Engineer: The target is the NADPH-dependent FMN reductase-like domain-containing protein from a Bacteroidales bacterium.

Target sequence: MKQIAIISPSVREERVGHRVALYLKKYFEENSIAKVDLLDLKEFDFPLFNERLMYQKNPSEKLLNFSERVSKADGIIIVSSVYNYSFPASLKNAIDVLYPEWNRKVVALSSATMGFVEGLPTTFQLENILSQMKAIVSPVKFFATNIANEYTEEGNAVNKEKIEKQVKPMVDEFMFLVDKFSN

Starting minibinder: GYKKDIQIVKNMKAFIRQKYEEAVAAQEPSYTIKMNKQLLPEFKDYEEDLEKEVKKDPDDEELKELLQEAQEVIKLLEKYIPELEALDEKLRAQ

Folding the sequences together gives this model.
Amino acid sequence: MKQIAIISPSVREERVGHRVALYLKKYFEENSIAKVDLLDLKEFDFPLFNERLMYQKNPSEKLLNFSERVSKADGIIIVSSVYNYSFPASLKNAIDVLYPEWNRKVVALSSATMGFVEGLPTTFQLENILSQMKAIVSPVKFFATNIANEYTEEGNAVNKEKIEKQVKPMVDEFMFLVDKFSN
Amino acid sequence: GYKKDIQIVKNMKAFIRQKYEEAVAAQEPSYTIKMNKQLLPEFKDYEEDLEKEVKKDPDDEELKELLQEAQEVIKLLEKYIPELEALDEKLRAQ
């Protein structure tokens, strides 16, 4: 069985976007699609980027743990919130501390927003960055919207049928790419 | 206001045109077909929401402009998907 990682980048105390990451974890597990490793950037608490892991003399245990889990994942889903019309600084920081770990990594992108339009620039900006680092980025995204009302704090969808219809295309394409390109 | 949202949707319209042109030039339509097929229902849902908001505030010109821009994105997606699928079919037959 494949193992995928879900990156939840929001580090704020009231991080509504994290609900979408929890929902995706449950969706994968309840449908037996893949094993899920939830990578919560709030728990890693990386300092502001100063140097990539590969060049650090004494990397922290948290950074080594993050690198290992990214490397082991057969594919990664990034659930990005939006700050100032873009992805959070914490996510860019986590991307920047690694480099070869992104090469040929299958990645799918999700946004977690109240409105639809604000997730558009963020997800395509992330796609461009990850593609330049030679990740295999899925063309199908999950734009989770109205997240404060559609998802509980525990990651349960309020309208299960509606949300499953929206998430299924992203998961299907992601797993197609995972099956094709992961070892 | 809606000025920033209008600009984001205008930028998406330009992006969709650019990706169509790139897919045709490279003769590699598959990725763009999947992207456009995912975006189309998203923009249709967005249009439905905007129509409800226009009904509540029919004198808001920025909201009406936003609705029009979203409708133009939908028209492009509806045009490009079958054109790219026809190209894909032609390429698979070679």

Analyst: All structures and outcomes here come from computation, not from experiment.

Engineer: Round one swaps I8E in the binder's first helix and F43Y in its second. I8 rests on target V117 and P121, F43 on target F116 and L120. Could this cost some grip?

Analyst: Yes, the predicted grip loosens sharply, and no reliable binding position emerges. Both swaps bring polar groups to a greasy surface, probably sacrificing their contact with water. The starting design remains the current lead.

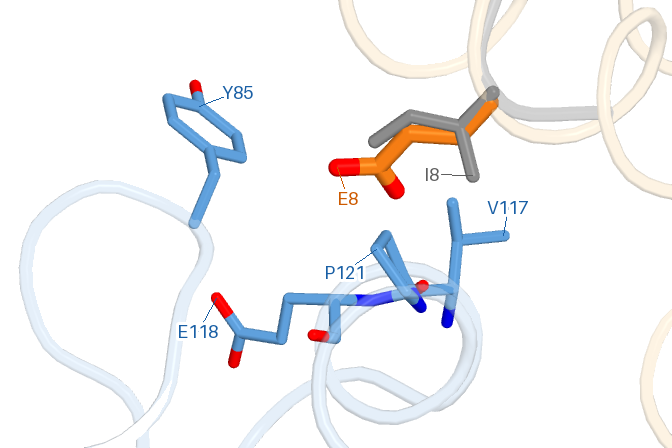
I8E overlaid on the earlier pose near target V117 and P121, with old side chains gray, new ones orange and target residues blue. These views use one predicted model apiece and draw its polar contacts as dashes; some don't hold up in repeat predictions, and the text doesn't count them.

Engineer: Next come I8V and, in helix two, K34L and M35I. K34 touches target P139 and forms a salt bridge with target E173; M35 meets target F124. Is this favourable?

Analyst: No, it is predicted to be strongly unfavourable. The binder shifts, with V8 moving onto target E118, L34 touching target P139 and V140, and I35 touching target L120 and F124. Leucine cannot form the salt bridge, which may contribute.

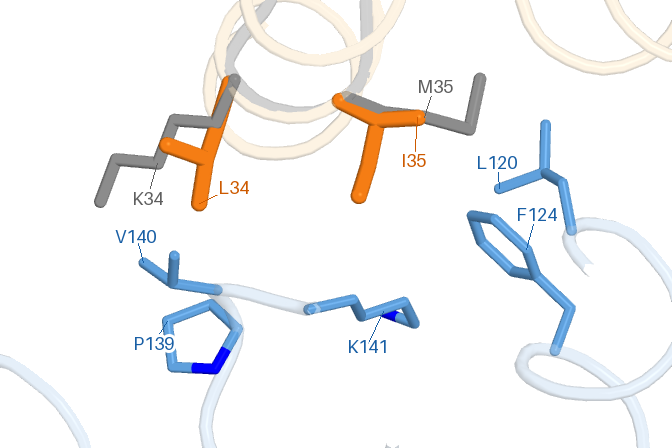
K34L and M35I near target F124 and P139, with the old binder overlaid on the new pose.

Engineer: In helix two, L39 lies against target F124 and F143, and E42 against target F116 and F143. Do L39K and E42D keep, gain or lose binding?

Analyst: They likely lose a great deal, and the model cannot place the binder confidently. A new charge and a shortened acid probably both suit these aromatic rings poorly.

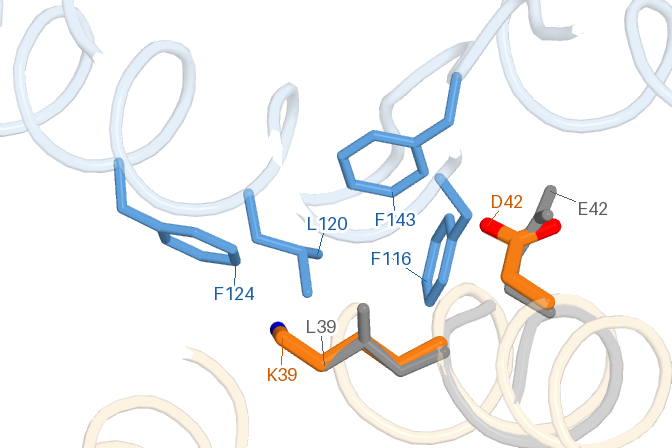
L39K and E42D overlaid on the earlier pose near target F116, F124 and F143.

Engineer: Could Y31R, K34H and E42V, all in helix two, weaken the hold? Y31 hydrogen-bonds to target E127 and the V137 backbone, and rests on target S138 and P139.

Analyst: Yes, the modelled hold is far weaker. R31 forms a salt bridge with target E127, H34 makes no lasting contact, and V42 still meets target F116 and F143. The new charge pair apparently cannot replace the tyrosine's network and the lysine's bridge.

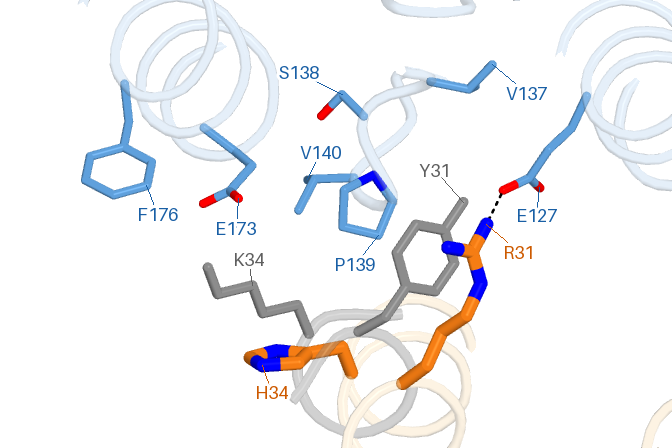
Y31R and K34H near target E127, P139 and E173.

Engineer: Is V9W with Y31M and M35V a good change? V9, in helix one, touches target V117.

Analyst: No, the prediction is far worse, with no dependable pose. Methionine lacks tyrosine's hydroxyl, valine shortens the reach toward target F124, and tryptophan may crowd the interface. Any could be responsible.

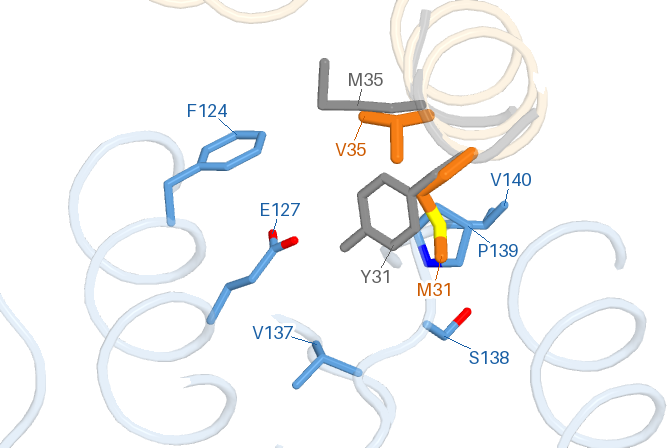
Y31M and M35V overlaid on the earlier pose near target F124, E127 and V137.

Engineer: K4, early in helix one, leans on target Y85. What is expected of K4F with I8V?

Analyst: A large predicted loss, without a trustworthy pose. Both variants carrying I8V fare badly, so isoleucine's extra carbon may matter against target V117 and P121, though the swap never appears alone.

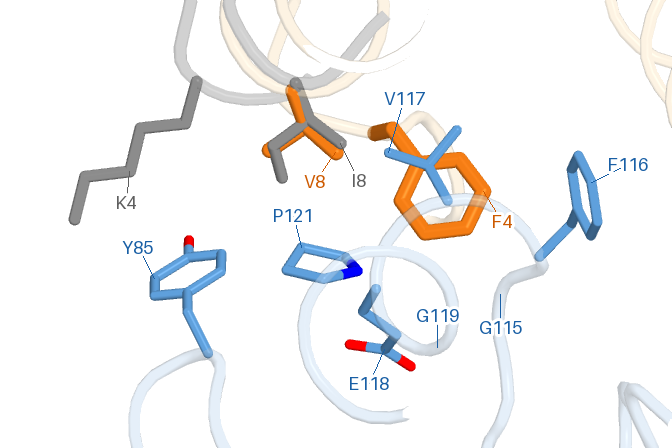
K4F and I8V overlaid on the earlier pose near target Y85, V117 and P121.

Engineer: Could A14Q, P41D and E42L cost grip? A14 in helix one and P41 in helix two have no steady target contact, while E42 meets target F116 and F143.

Analyst: No, the predicted grip tightens, and all three enter the current lead. L42 touches the same rings, plausibly suiting them better than an acid does. Binder K4 and Y31 gain hydrogen bonds to target Y85 and K141, respectively. Q14 and D41 stay off the target, but removing proline may steady the helix, so the credit is shared.

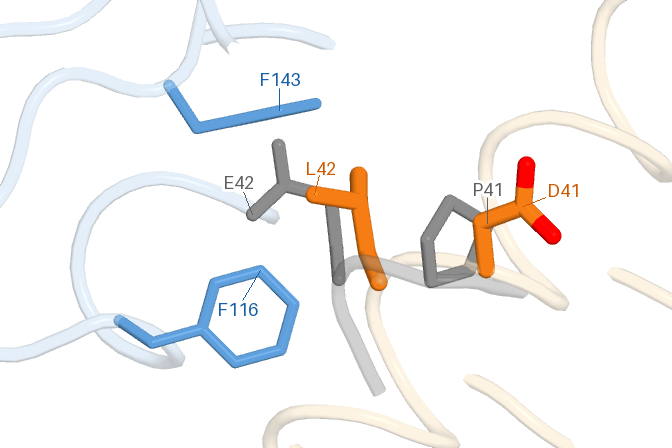
E42L and P41D, with target F116 and F143.

Engineer: Are F43L and Y46L favourable? Further along helix two than F43, Y46 covers target F116 and V117.

Analyst: No, they are heavily unfavourable in the model. L43 loses steady contact, and L46 retains only target F116. Leucines seem too small to replace these rings.

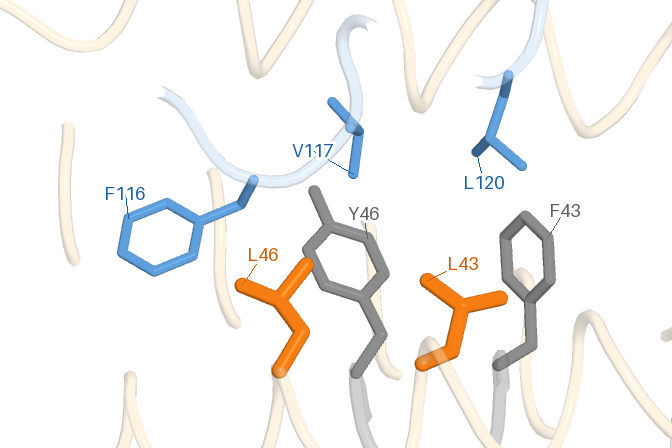
F43L and Y46L near target F116, V117 and L120.

Engineer: Do K34R, L42I and F43M, which keep the charge at 34 and the greasiness at 42 and 43, preserve binding?

Analyst: They are expected to lose much of it. R34 touches target P139 without bridging to E173, I42 trades target F116 for L120, and M43 makes no stable contact. Shape appears to matter alongside chemical class.

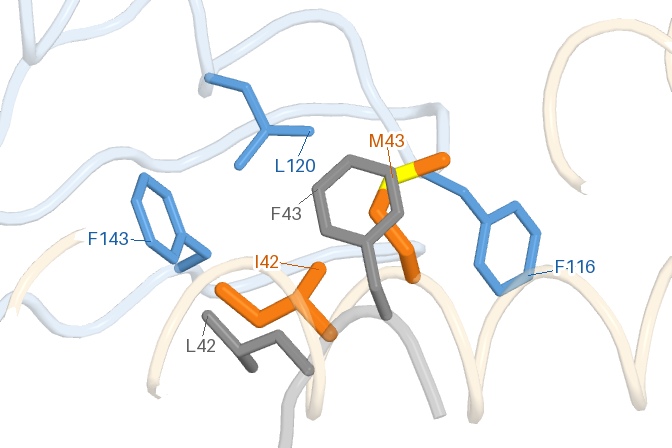
L42I and F43M near target F116, L120 and F143.

Engineer: R17 and Y20 in helix one and E53 in helix two have no steady target contact. Could R17K, Y20F and E53A loosen the grip?

Analyst: Yes, considerably, by prediction. The replacements also stay off the target, yet binder K4 loses its bond to target Y85, and binder F43 leaves target F116. The contacts do not explain why.

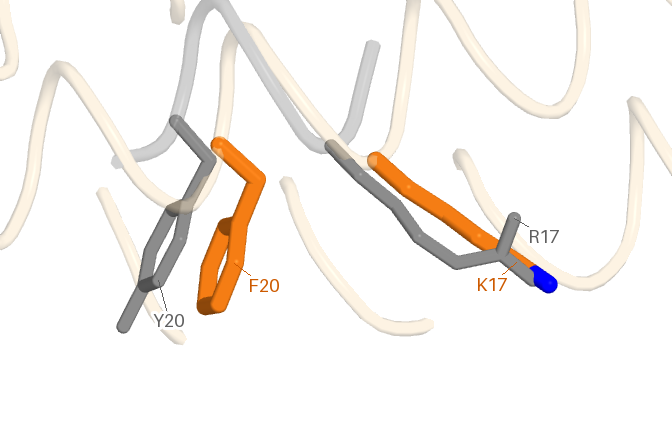
R17K and Y20F, with no target residue close enough to draw.

Engineer: Does L39M with Y46F help? In the current lead, L39 touches only target F124.

Analyst: No, predicted binding falls steeply. Both replacements keep their partners, though hydrogen bonds to target Y85 and K141 disappear, as does binder F43's contact with target F116. Why such mild swaps cost so much is unclear.

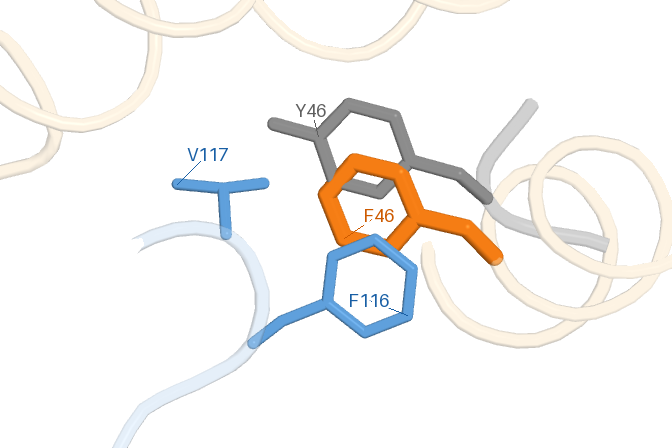
Y46F near target F116 and V117.

Engineer: And Y46F paired with F43L, whose original rings share target F116: keep, gain or lose?

Analyst: Likely a large loss. F46 still covers target F116 and V117, but L43 again loses touch. Position 43 seems to need a ring. Tyrosine's hydroxyl may also matter at 46, although no hydrogen bond from it to the target is predicted.

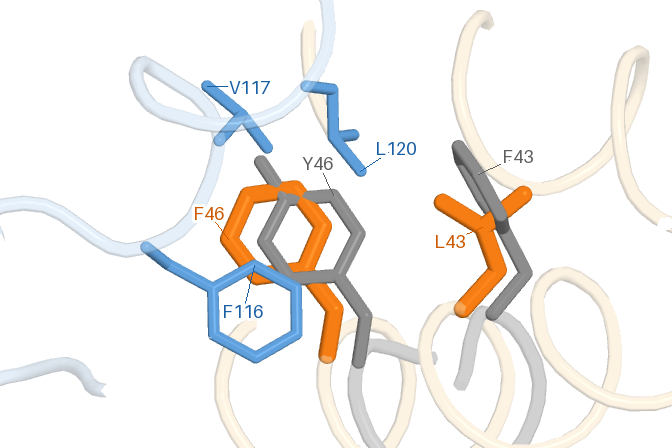
F43L and Y46F near target F116, V117 and L120.

Engineer: L42 and Y46 also share target F116. Could L42V and Y46I cost grip?

Analyst: Yes, the computed grip slackens greatly. V42 keeps only target F143, and I46 only target V117. Binder D49 now meets target F116, probably a poor substitute for hydrophobic cover. Both new residues also branch near the backbone, which helices tend to dislike.

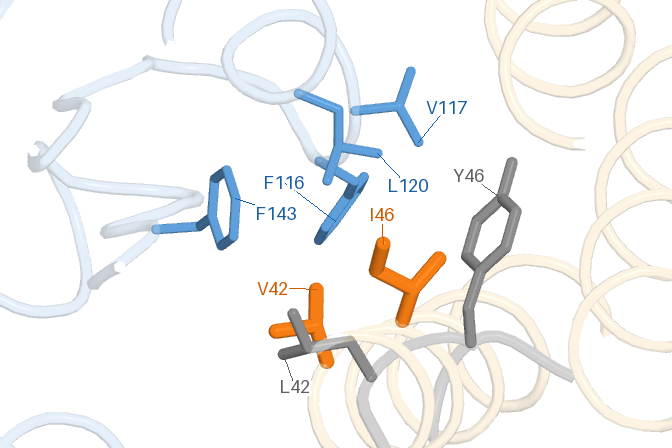
L42V and Y46I near target F116, V117 and F143.

Engineer: F15, in helix one, rests on target F124. Is F15I with F43W favourable?

Analyst: It is predicted to be about neutral, so the current lead stands. I15 touches target P121 and F124, while W43 spans target F116, V117 and L120. Binder K4 exchanges its bond to target Y85 for a salt bridge with target E118. This fits a preference for a large nonpolar ring at 43.

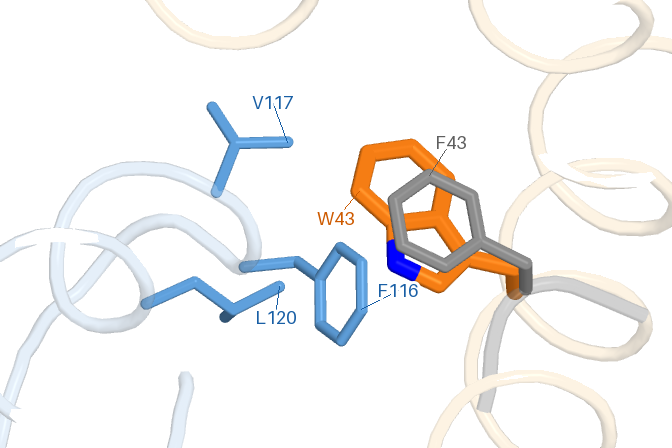
F43W near target F116, V117 and L120.

Engineer: Q38, in helix two, touches target V140 and K141 and hydrogen-bonds to the latter's backbone. How do Q38W and L39I fare?

Analyst: They likely keep binding about level, and neither is carried forward. W38 preserves the backbone bond and adds target F124 and F143, while I39 only grazes target F124. Gains and losses may cancel.

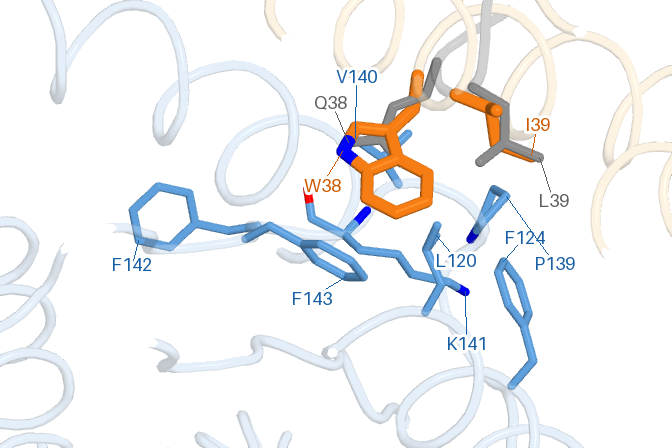
Q38W and L39I near target F124, K141 and F143.

Engineer: Could K4A and K34R cost grip, given that the two lysines bond to target Y85 and E173?

Analyst: Yes, the predicted loss is large. A4 hardly reaches target Y85, and R34 keeps the salt bridge but leaves target P139. In both its rounds, arginine manages only part of the job, suggesting lysine fits better.

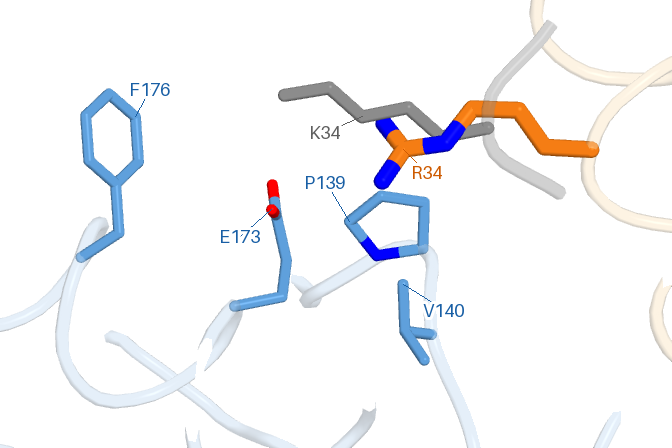
K34R near target P139 and E173.

Engineer: Are D5E, Q38I and L42I beneficial? D5, in helix one, sits against target V117.

Analyst: No, they are modelled as very harmful. The binder repositions: E5 just brushes target Y85, I38 and I42 touch only target F143, and binder Y31 switches its hydrogen bond from target E127 to E173. Isoleucine's side chain cannot bond to the target's K141 backbone, which may remove an anchor.

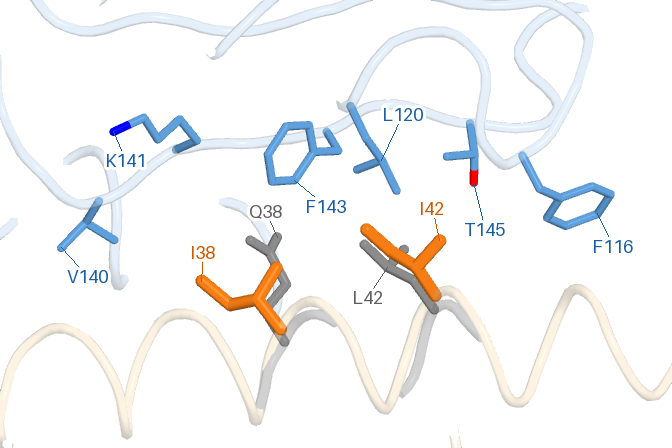
Q38I and L42I near target K141 and F143, with the old binder overlaid on the new pose.

Engineer: Do Y20F, away from the target, and Q38N, at that backbone bond, keep, gain or lose binding?

Analyst: They likely gain, and both join the current lead. F20 stays off the target, and N38 retains target V140 and the K141 backbone bond. Binder L39 regains target F143 and binder L42 adds target L120, although binder M12 and F43 leave target F124 and F116, respectively. The shorter amide may let the helix settle closer, but Y20F could contribute too.

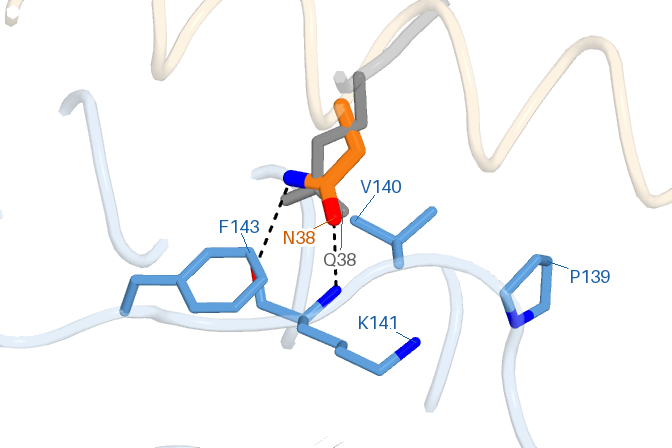
Q38N near target V140, K141 and F143.

Engineer: Which design is best overall?

Analyst: This one, carrying A14Q, Y20F, Q38N, P41D and E42L. Its interface is confidently modelled, and it is predicted to bind far better than the start.

Final sequence: GYKKDIQIVKNMKQFIRQKFEEAVAAQEPSYTIKMNKNLLDLFKDYEEDLEKEVKKDPDDEELKELLQEAQEVIKLLEKYIPELEALDEKLRAQ

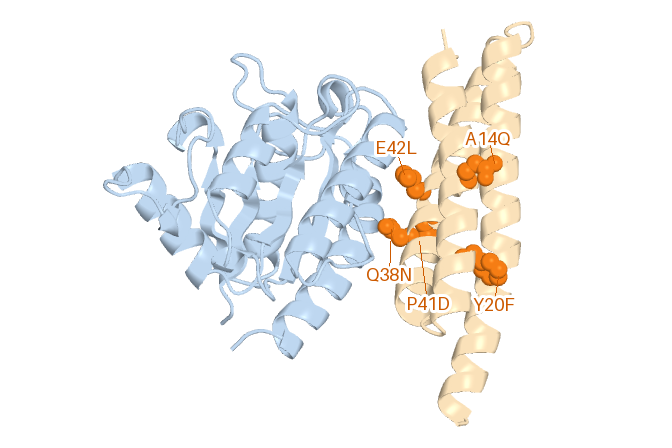
The final complex, with the target pale blue, the binder pale orange and side chains that differ from the start as orange spheres.

Engineer: What does this target want from a binder?

Analyst: The predictions favor hydrophobic cover over target F116, V117, L120, P121, F124 and F143. The binder supplies it through I8, M12, F15, M35, L39, L42, F43 and Y46. Leucine looks best at 42, phenylalanine or tryptophan at 43, and tyrosine at 46.

They also favor polar anchors: binder K4 at target Y85, Y31 at target E127 and V137, K34 at target E173, and a hydrogen-bonding side chain at 38, such as asparagine, facing the target's K141 backbone.

They disfavor new charges on the hydrophobic patch, smaller residues at 43 or 46, valine or isoleucine at 42, and replacing Y31 or K34. Because every round combines swaps, each single-position preference remains an inference.